Researcher: The target is a DUF2249 domain-containing protein from an unclassified Mesorhizobium.

Target sequence: MGGKSPANFNEEQQDEPYDVRRLHAARKQSAIMSMFDGLEPGQTFSVILDFDPGRLMRQCEASFAGDLVWVCLEIGPPEWLIEIGKRETAR

Starting nanobody: QVQLVESGGGMVQPGGSLRLSCAASGFTLSKRAMSWVRRAPGKGPEWVSTIIGEEARTYYADSVKGRFTISRDNAKNTLYLQMNSLKPEDTALYYCARLTGLGARGPRYDHWGQGTQVTVSS

Computed backbone of the complex, before any changes:
Amino acid sequence: MGGKSPANFNEEQQDEPYDVRRLHAARKQSAIMSMFDGLEPGQTFSVILDFDPGRLMRQCEASFAGDLVWVCLEIGPPEWLIEIGKRETAR
Amino acid sequence: QVQLVESGGGMVQPGGSLRLSCAASGFTLSKRAMSWVRRAPGKGPEWVSTIIGEEARTYYADSVKGRFTISRDNAKNTLYLQMNSLKPEDTALYYCARLTGLGARGPRYDHWGQGTQVTVSS
Repeated sequence: MGGKSPANFNEEQQDEPYDVRRLHAARKQSAIMSMFDGLEPGQTFSVILDFDPGRLMRQCEASFAGDLVWVCLEIGPPEWLIEIGKRETAR
Repeated sequence: QVQLVESGGGMVQPGGSLRLSCAASGFTLSKRAMSWVRRAPGKGPEWVSTIIGEEARTYYADSVKGRFTISRDNAKNTLYLQMNSLKPEDTALYYCARLTGLGARGPRYDHWGQGTQVTVSS
């Protein structure tokens, strides 16, 4: 199911964004890339960054031949909130 | 402290127009994805519209496309919803909300306003 626009609203507790701000600086990008590489097409996750995401976006683009999901929900500095994922290829 | 205050609701006849405002404080509105969500009597919340990114990309529920327009005024830190050709089905409490996710389980929000009532009736 590849809905990008909000299709429904849920009042229950939702999954929290992956917050890399507390990781060592040397490990922030590789932690996110590990999660990204593990995604199937159609899956996404939210991430909170405290660094400019430009290089990360280019790495995601280089590592996935299909359409990248990249939606900047909060524009930094001091922090960015990004929905990152892989778009469903068959639809 | 983040605060969202909606205004501009009221009573209007079918076919009429209203413009809702959402005054934001405690954050820069143009740096956050923002939505309008409505809750009709006896029903759950329904997503209406979203504005995302520096480019102000806009998205609409099918039920409001062509009739509603989301916009923002960065200088006033205010979000708007222009509602035209209103129908009785648009009667609802309208909220602005700050978006924090767009997963397969639907949108996530961390802050809501108190809402402004729109009533479309003769």

Modeller: All structures and binding effects here are computed, and would need confirming by experiment.

Researcher: Numbering each chain sequentially, the first trial is K31R/T100L. In the binder, Lys31 of CDR1 lies against target Ile75, their backbones hydrogen-bonded, and Thr100 of CDR3 touches target Leu81. What happens?

Modeller: The pair is predicted to be beneficial and becomes the working design. Arg31 keeps the old contacts and adds hydrogen bonds to the target backbone at Ile75, Gly76 and Pro77, while Leu100 meets target Pro17. Arginine's multiple donors plausibly suit that loop's carbonyls, though either substitution could explain the gain.

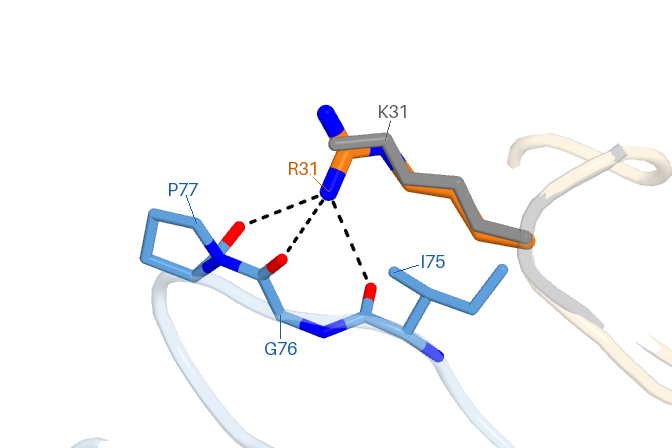
K31R beside target Ile75, Gly76 and Pro77, with the old side chain gray, the new one orange and target residues blue. Here and below, any dashes link polar atoms that lie close in one sampled model; the description keeps to bonds found in a majority of the models.

Researcher: What about R32Y/L100T? Binder Arg32 forms a salt bridge with target Glu74, and Leu100 rests on target Pro17.

Modeller: Binding becomes far less likely, by the model. No reliable placement emerges, so there are no new contacts to read. Tyrosine cannot replace the charge pairing, which may matter, but position 100 changes too.

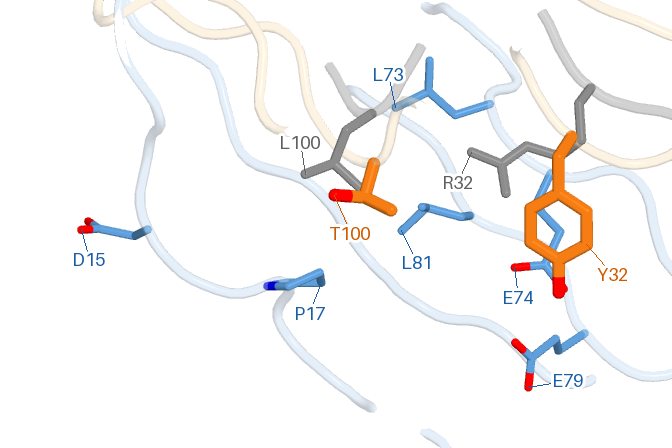
R32Y/L100T near target Pro17, Glu74 and Leu81.

Researcher: And R32Y/L99F/G101V? Besides Arg32's salt bridge, this involves binder Leu99, against target Leu73, and Gly101, which grazes target Leu73 and Glu83.

Modeller: It is predicted to be strongly deleterious, again without a trustworthy complex. Losing Arg32 is the shared suspect, although the larger CDR3 side chains could also crowd the interface.

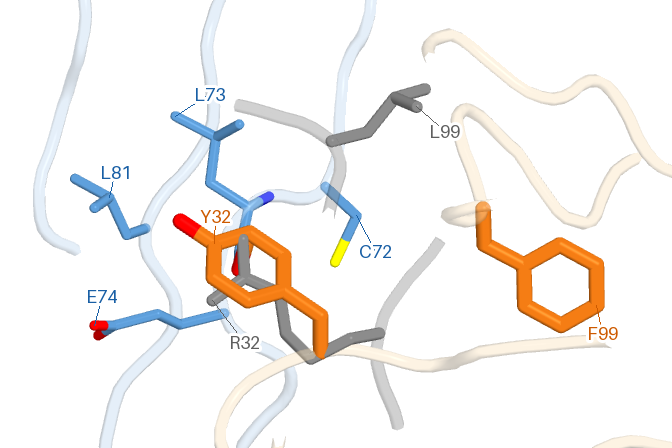
R32Y/L99F near target Leu73, Glu74 and Leu81.

Researcher: In R31N/G103L, binder Arg31 starts out bonded to the target's Ile75 loop, and Gly103 only brushes target Thr44 and Glu83. How does that fare?

Modeller: The variant is less likely to bind, by the model. Asn31 keeps the original Ile75 contacts but lacks arginine's extra bonds. The binder shifts: Leu103 reaches target Val69, while Leu102 loses its packing against target Val71, Leu73 and Glu83. Either loss might outweigh the new contacts.

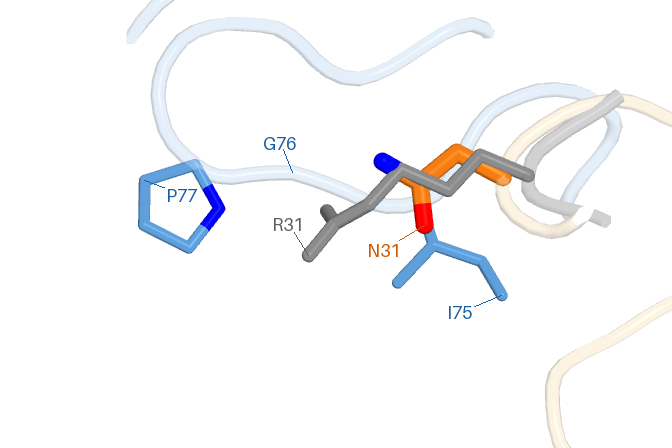
R31N beside target Ile75, Gly76 and Pro77.

Researcher: Take L102I/G103L/A104F, all in CDR3. Leu102 sits against target Val71, Leu73 and Glu83, Gly103 makes little contact, and Ala104 has no steady partner.

Modeller: This is predicted to be beneficial and becomes the working design. Ile102 holds target Val71 and Leu73, Leu103 covers target Thr44, Val69, Val71 and Glu83, and both backbones bond to that glutamate. Phe104 spreads over target Gly42 to Thr44, Val69, Gly85 and Lys86. Burying more of these strands probably outweighs the packing lost at binder Ile52 and Leu99, though no single substitution can take the credit.

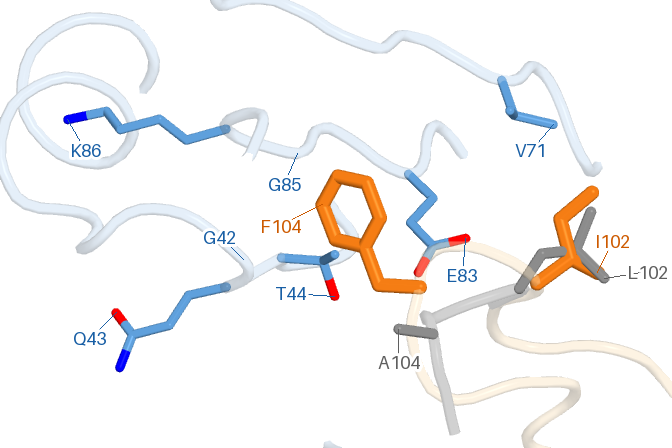
L102I/A104F near target Thr44, Val71 and Lys86, with the old binder laid onto the new pose.

Researcher: What does R31N/R108Y do? Binder Arg31 bonds to the target backbone at Ile75 and Gly76. Arg108, in CDR3, now hydrogen-bonds to target Thr44 and pairs with target Glu83.

Modeller: The model makes binding much less likely. Asn31 retains only the backbone bond to target Ile75, and Tyr108 lies against target Gln13. R31N has now featured in two setbacks, suggesting asparagine is too short here, but tyrosine may carry its own cost.

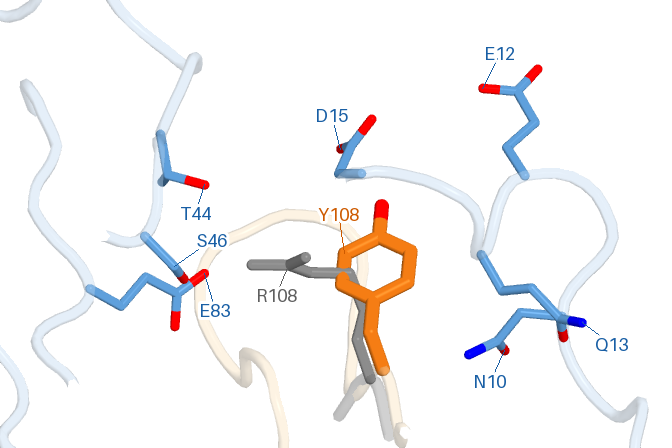
R108Y near target Gln13, Thr44 and Glu83.

Researcher: And L100I/R108S/Y109T? Binder Leu100 touches target Pro17 and Leu81, with a backbone bond to target Ser46. Arg108 is as before, and Tyr109 contacts target Phe9 and Asn10.

Modeller: The set is predicted to be neutral, so the working design stands. Ile100 preserves leucine's contacts and adds target Asp15, while Ser108 and Thr109 only skim the target's N-terminal stretch. Arg108's salt bridge and Tyr109's packing therefore seem dispensable, at least in this combination.

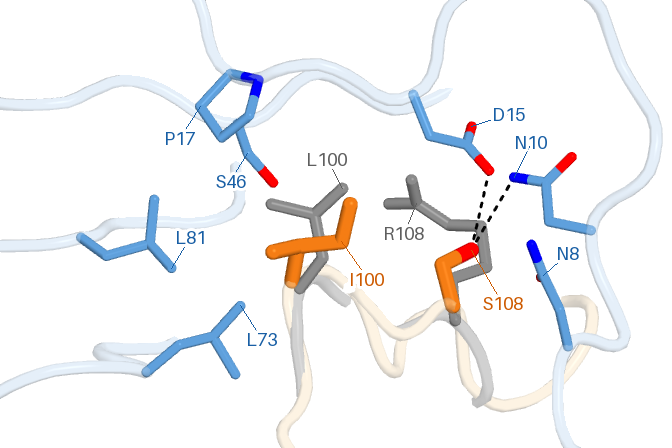
L100I/R108S near target Asn8, Pro17 and Leu81.

Researcher: How about I52W/L100Y? Ile52, in CDR2, hardly reaches target Val71 to Leu73, and binder Leu100 lies against target Pro17 and Leu81.

Modeller: The predicted effect is strongly deleterious. Trp52 reaches target Leu73 and Tyr100 bonds to target Asp15, but the binder moves, and CDR1 loses its backbone bonds from Arg31 to target Ile75 and from Ala33 to target Leu73. The bulky rings may lever it out of register.

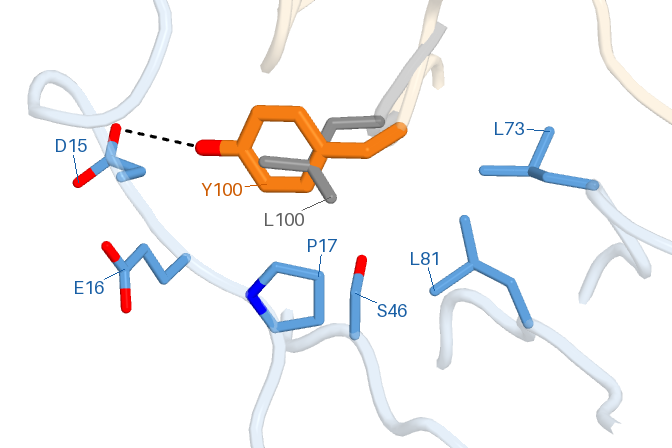
L100Y near target Asp15, Pro17 and Ser46.

Researcher: Next is R105K/P107R. Neither CDR3 residue has a consistent target contact.

Modeller: This variant is more likely to bind, by the model, and is carried forward as the working design. Lys105 stays free and Arg107 just grazes target Asn10. Elsewhere, binder Leu103 gains target Ile84, and binder Arg108 and Trp112 bond to target Ser46 and Ser5, respectively. The substituted residues' own contacts don't explain the gain; removing proline may let the loop settle differently.

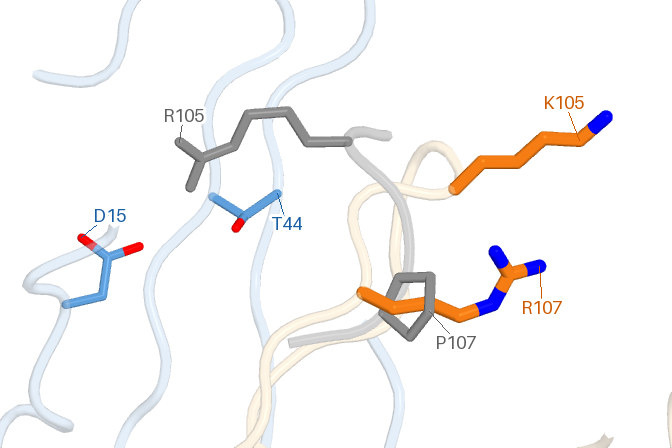
R105K/P107R with target Asp15 and Thr44.

Researcher: What follows from I102L/L103G? Binder Ile102 touches target Val71 and Leu73, and Leu103 spans target Thr44, Val69, Val71, Glu83 and Ile84.

Modeller: Binding is much less likely, by the model. Leu102 keeps only its backbone bond to target Glu83, Gly103 leaves the patch nearly bare, and binder Phe104 loses target Val69. The pair evidently matters even with Phe104 present, probably because these neighbours pack as a unit.

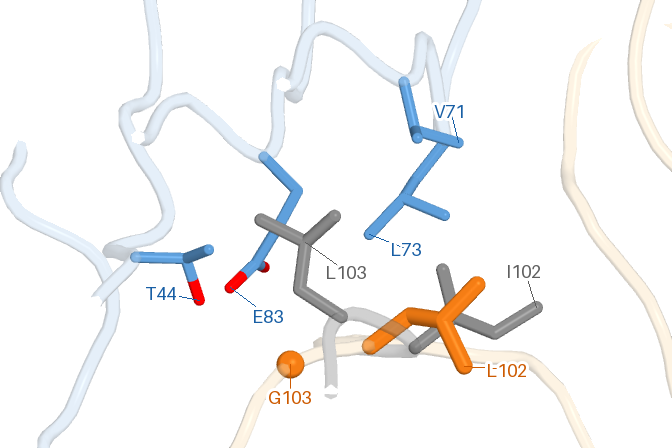
I102L/L103G near target Thr44, Val71, Leu73 and Glu83, with the old binder laid onto the new pose.

Researcher: And E54R/F104L/K105G? Glu54 in CDR2 touches target Ile75, binder Phe104 covers the patch around target Gly42 and Lys86, and Lys105 has no regular partner.

Modeller: Together they are predicted to be strongly deleterious, leaving the binder's position uncertain. A smaller side chain at 104, a reversed charge or a floppier loop could each contribute, and there are no contacts to decide among them.

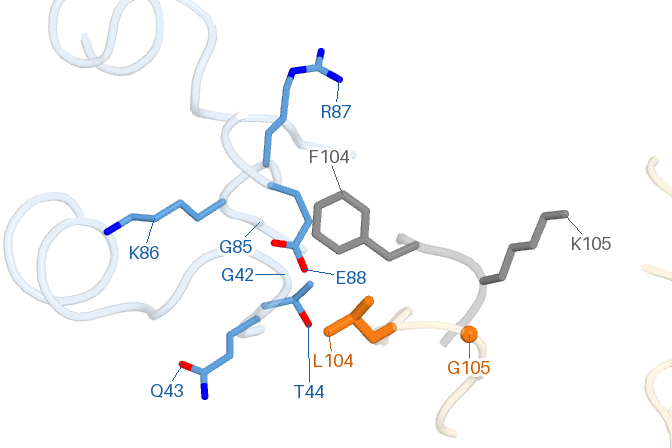
F104L/K105G near target Gly42, Thr44 and Lys86, with the variant laid onto the earlier design's pose.

Researcher: Consider R32Y/E54P. Binder Arg32 pairs with target Glu74, and Glu54 leans on target Ile75.

Modeller: The model finds binding far less likely and gives no dependable arrangement. Every trial containing R32Y shares this result despite different companions, which implicates Arg32 without isolating it.

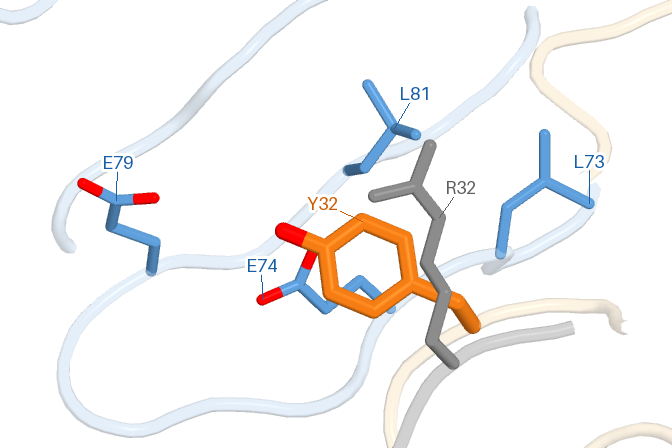
R32Y near target Leu73 and Glu74, with the variant laid onto the earlier design's pose.

Researcher: What of L100K/F104E? Binder Leu100 contacts target Pro17, Ser46 and Leu81, while Phe104 contacts target Gly42, Thr44, Val69, Gly85 and Lys86.

Modeller: That is predicted to be highly deleterious. Lys100 turns to target Gln13, and Glu104 touches only target Gln43 and Thr44. Both form hydrogen bonds, but these probably cannot repay the lost nonpolar packing and the cost of stripping water from charges.

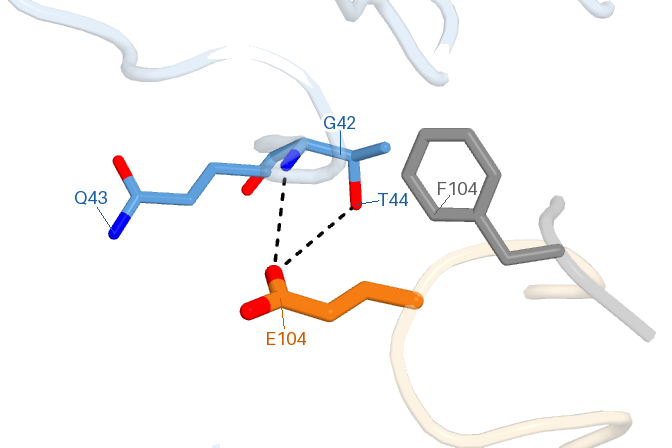
F104E near target Gly42, Gln43 and Thr44, with the old binder laid onto the new pose.

Researcher: And I102D/L103R, where the binder currently covers target Val69, Val71 and Leu73?

Modeller: By the model, it is far less likely to bind. Both backbone bonds to target Glu83 survive, but neither side chain covers target Val71. Asp102 sits near target Glu83 and Arg103 near target Arg87, so repulsion between like charges probably compounds the loss.

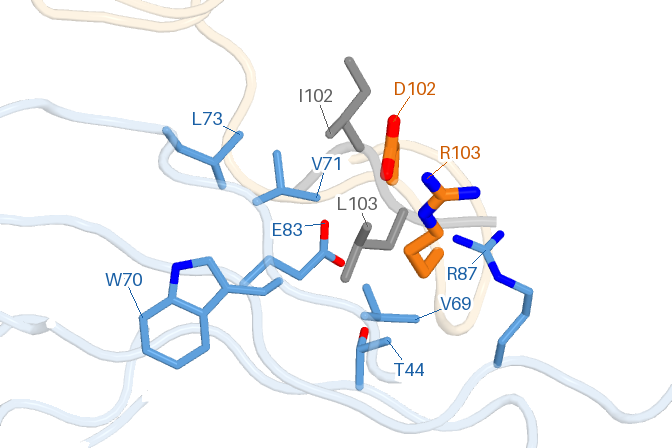
I102D/L103R near target Val71, Glu83 and Arg87.

Researcher: How does L103N/F104Q/H111T fare? Binder Leu103 and Phe104 share target Thr44 and Val69, and His111 in CDR3 brushes target Gly3.

Modeller: A large deleterious effect is predicted. Asn103 retains only target Thr44, Gln104 makes glancing contacts, and Thr111 has no steady ones. Binder Arg108 also loses its bonds to target Thr44, Ser46 and Glu83. Even uncharged polar groups seem ill suited to this patch.

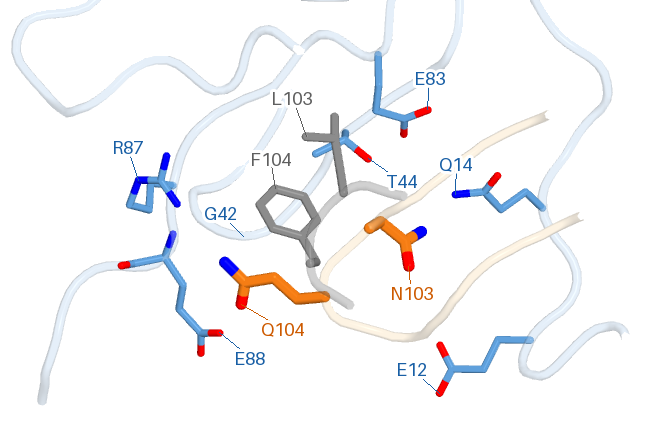
L103N/F104Q near target Gly42, Thr44 and Glu83, with the old binder laid onto the new pose.

Researcher: What about G53E/L100D? Gly53 in CDR2 scarcely meets target Ile75, and binder Leu100 contacts target Pro17, Ser46 and Leu81.

Modeller: The pair is predicted to be deleterious and is not kept. Glu53 gains target Ile75 as binder Glu54 loses it, and Asp100 trades leucine's contacts for a backbone bond to target Gln14. Lost nonpolar packing at 100 is a plausible cause.

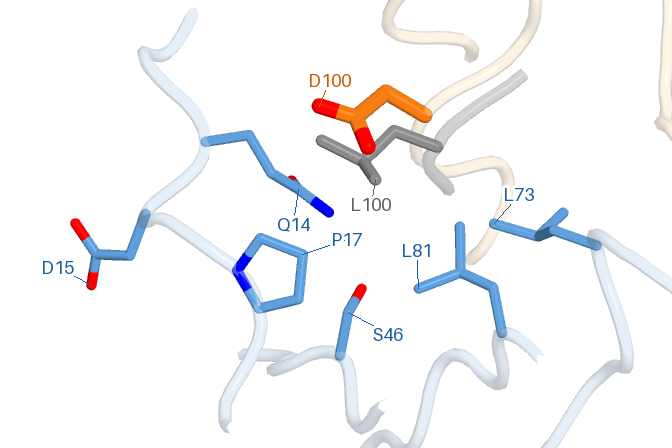
L100D near target Gln14, Pro17 and Leu81.

Researcher: Which design comes out best overall?

Modeller: The one carrying K31R/T100L/L102I/G103L/A104F/R105K/P107R. By the model it is far more likely to bind than the start, and its interface is confidently predicted.

Final sequence: QVQLVESGGGMVQPGGSLRLSCAASGFTLSRRAMSWVRRAPGKGPEWVSTIIGEEARTYYADSVKGRFTISRDNAKNTLYLQMNSLKPEDTALYYCARLLGILFKGRRYDHWGQGTQVTVSS

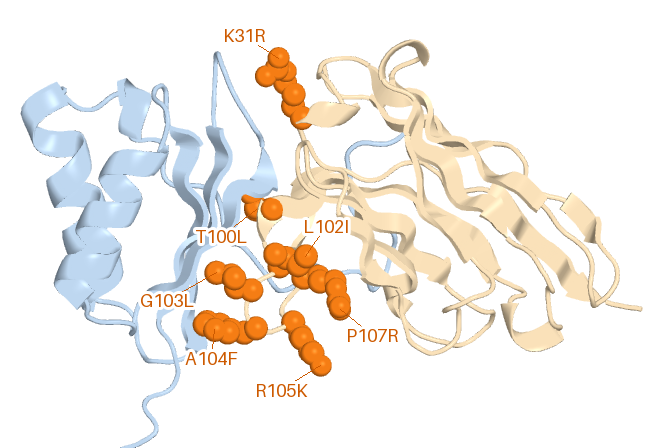
The whole final complex, with the target pale blue, the binder pale orange and side chains that differ from the start as orange spheres.

Researcher: What does this target want from a binder?

Modeller: The predictions favor a nonpolar CDR3 across the target's strands: leucine or isoleucine at binder position 100, then Ile102, Leu103 and Phe104 together, with backbone bonds to target Ser46 and Glu83. In CDR1 they favor Arg32 opposite target Glu74, and Arg31 and Ala33 pairing their backbones with target Ile75 and Leu73. Framework residues, including Tyr95 and Trp112, cradle target Pro6 and Phe9. Binder Lys105 and Arg107 appear to help indirectly, while 108 and 109 can accept small polar residues.

Since the substitutions come in groups, each preference is an inference. The predictions argue against tyrosine at binder position 32, asparagine at 31, charges at 100 or 102 to 104, polar amides at 103 and 104, and bulky rings at 52 and 100 together.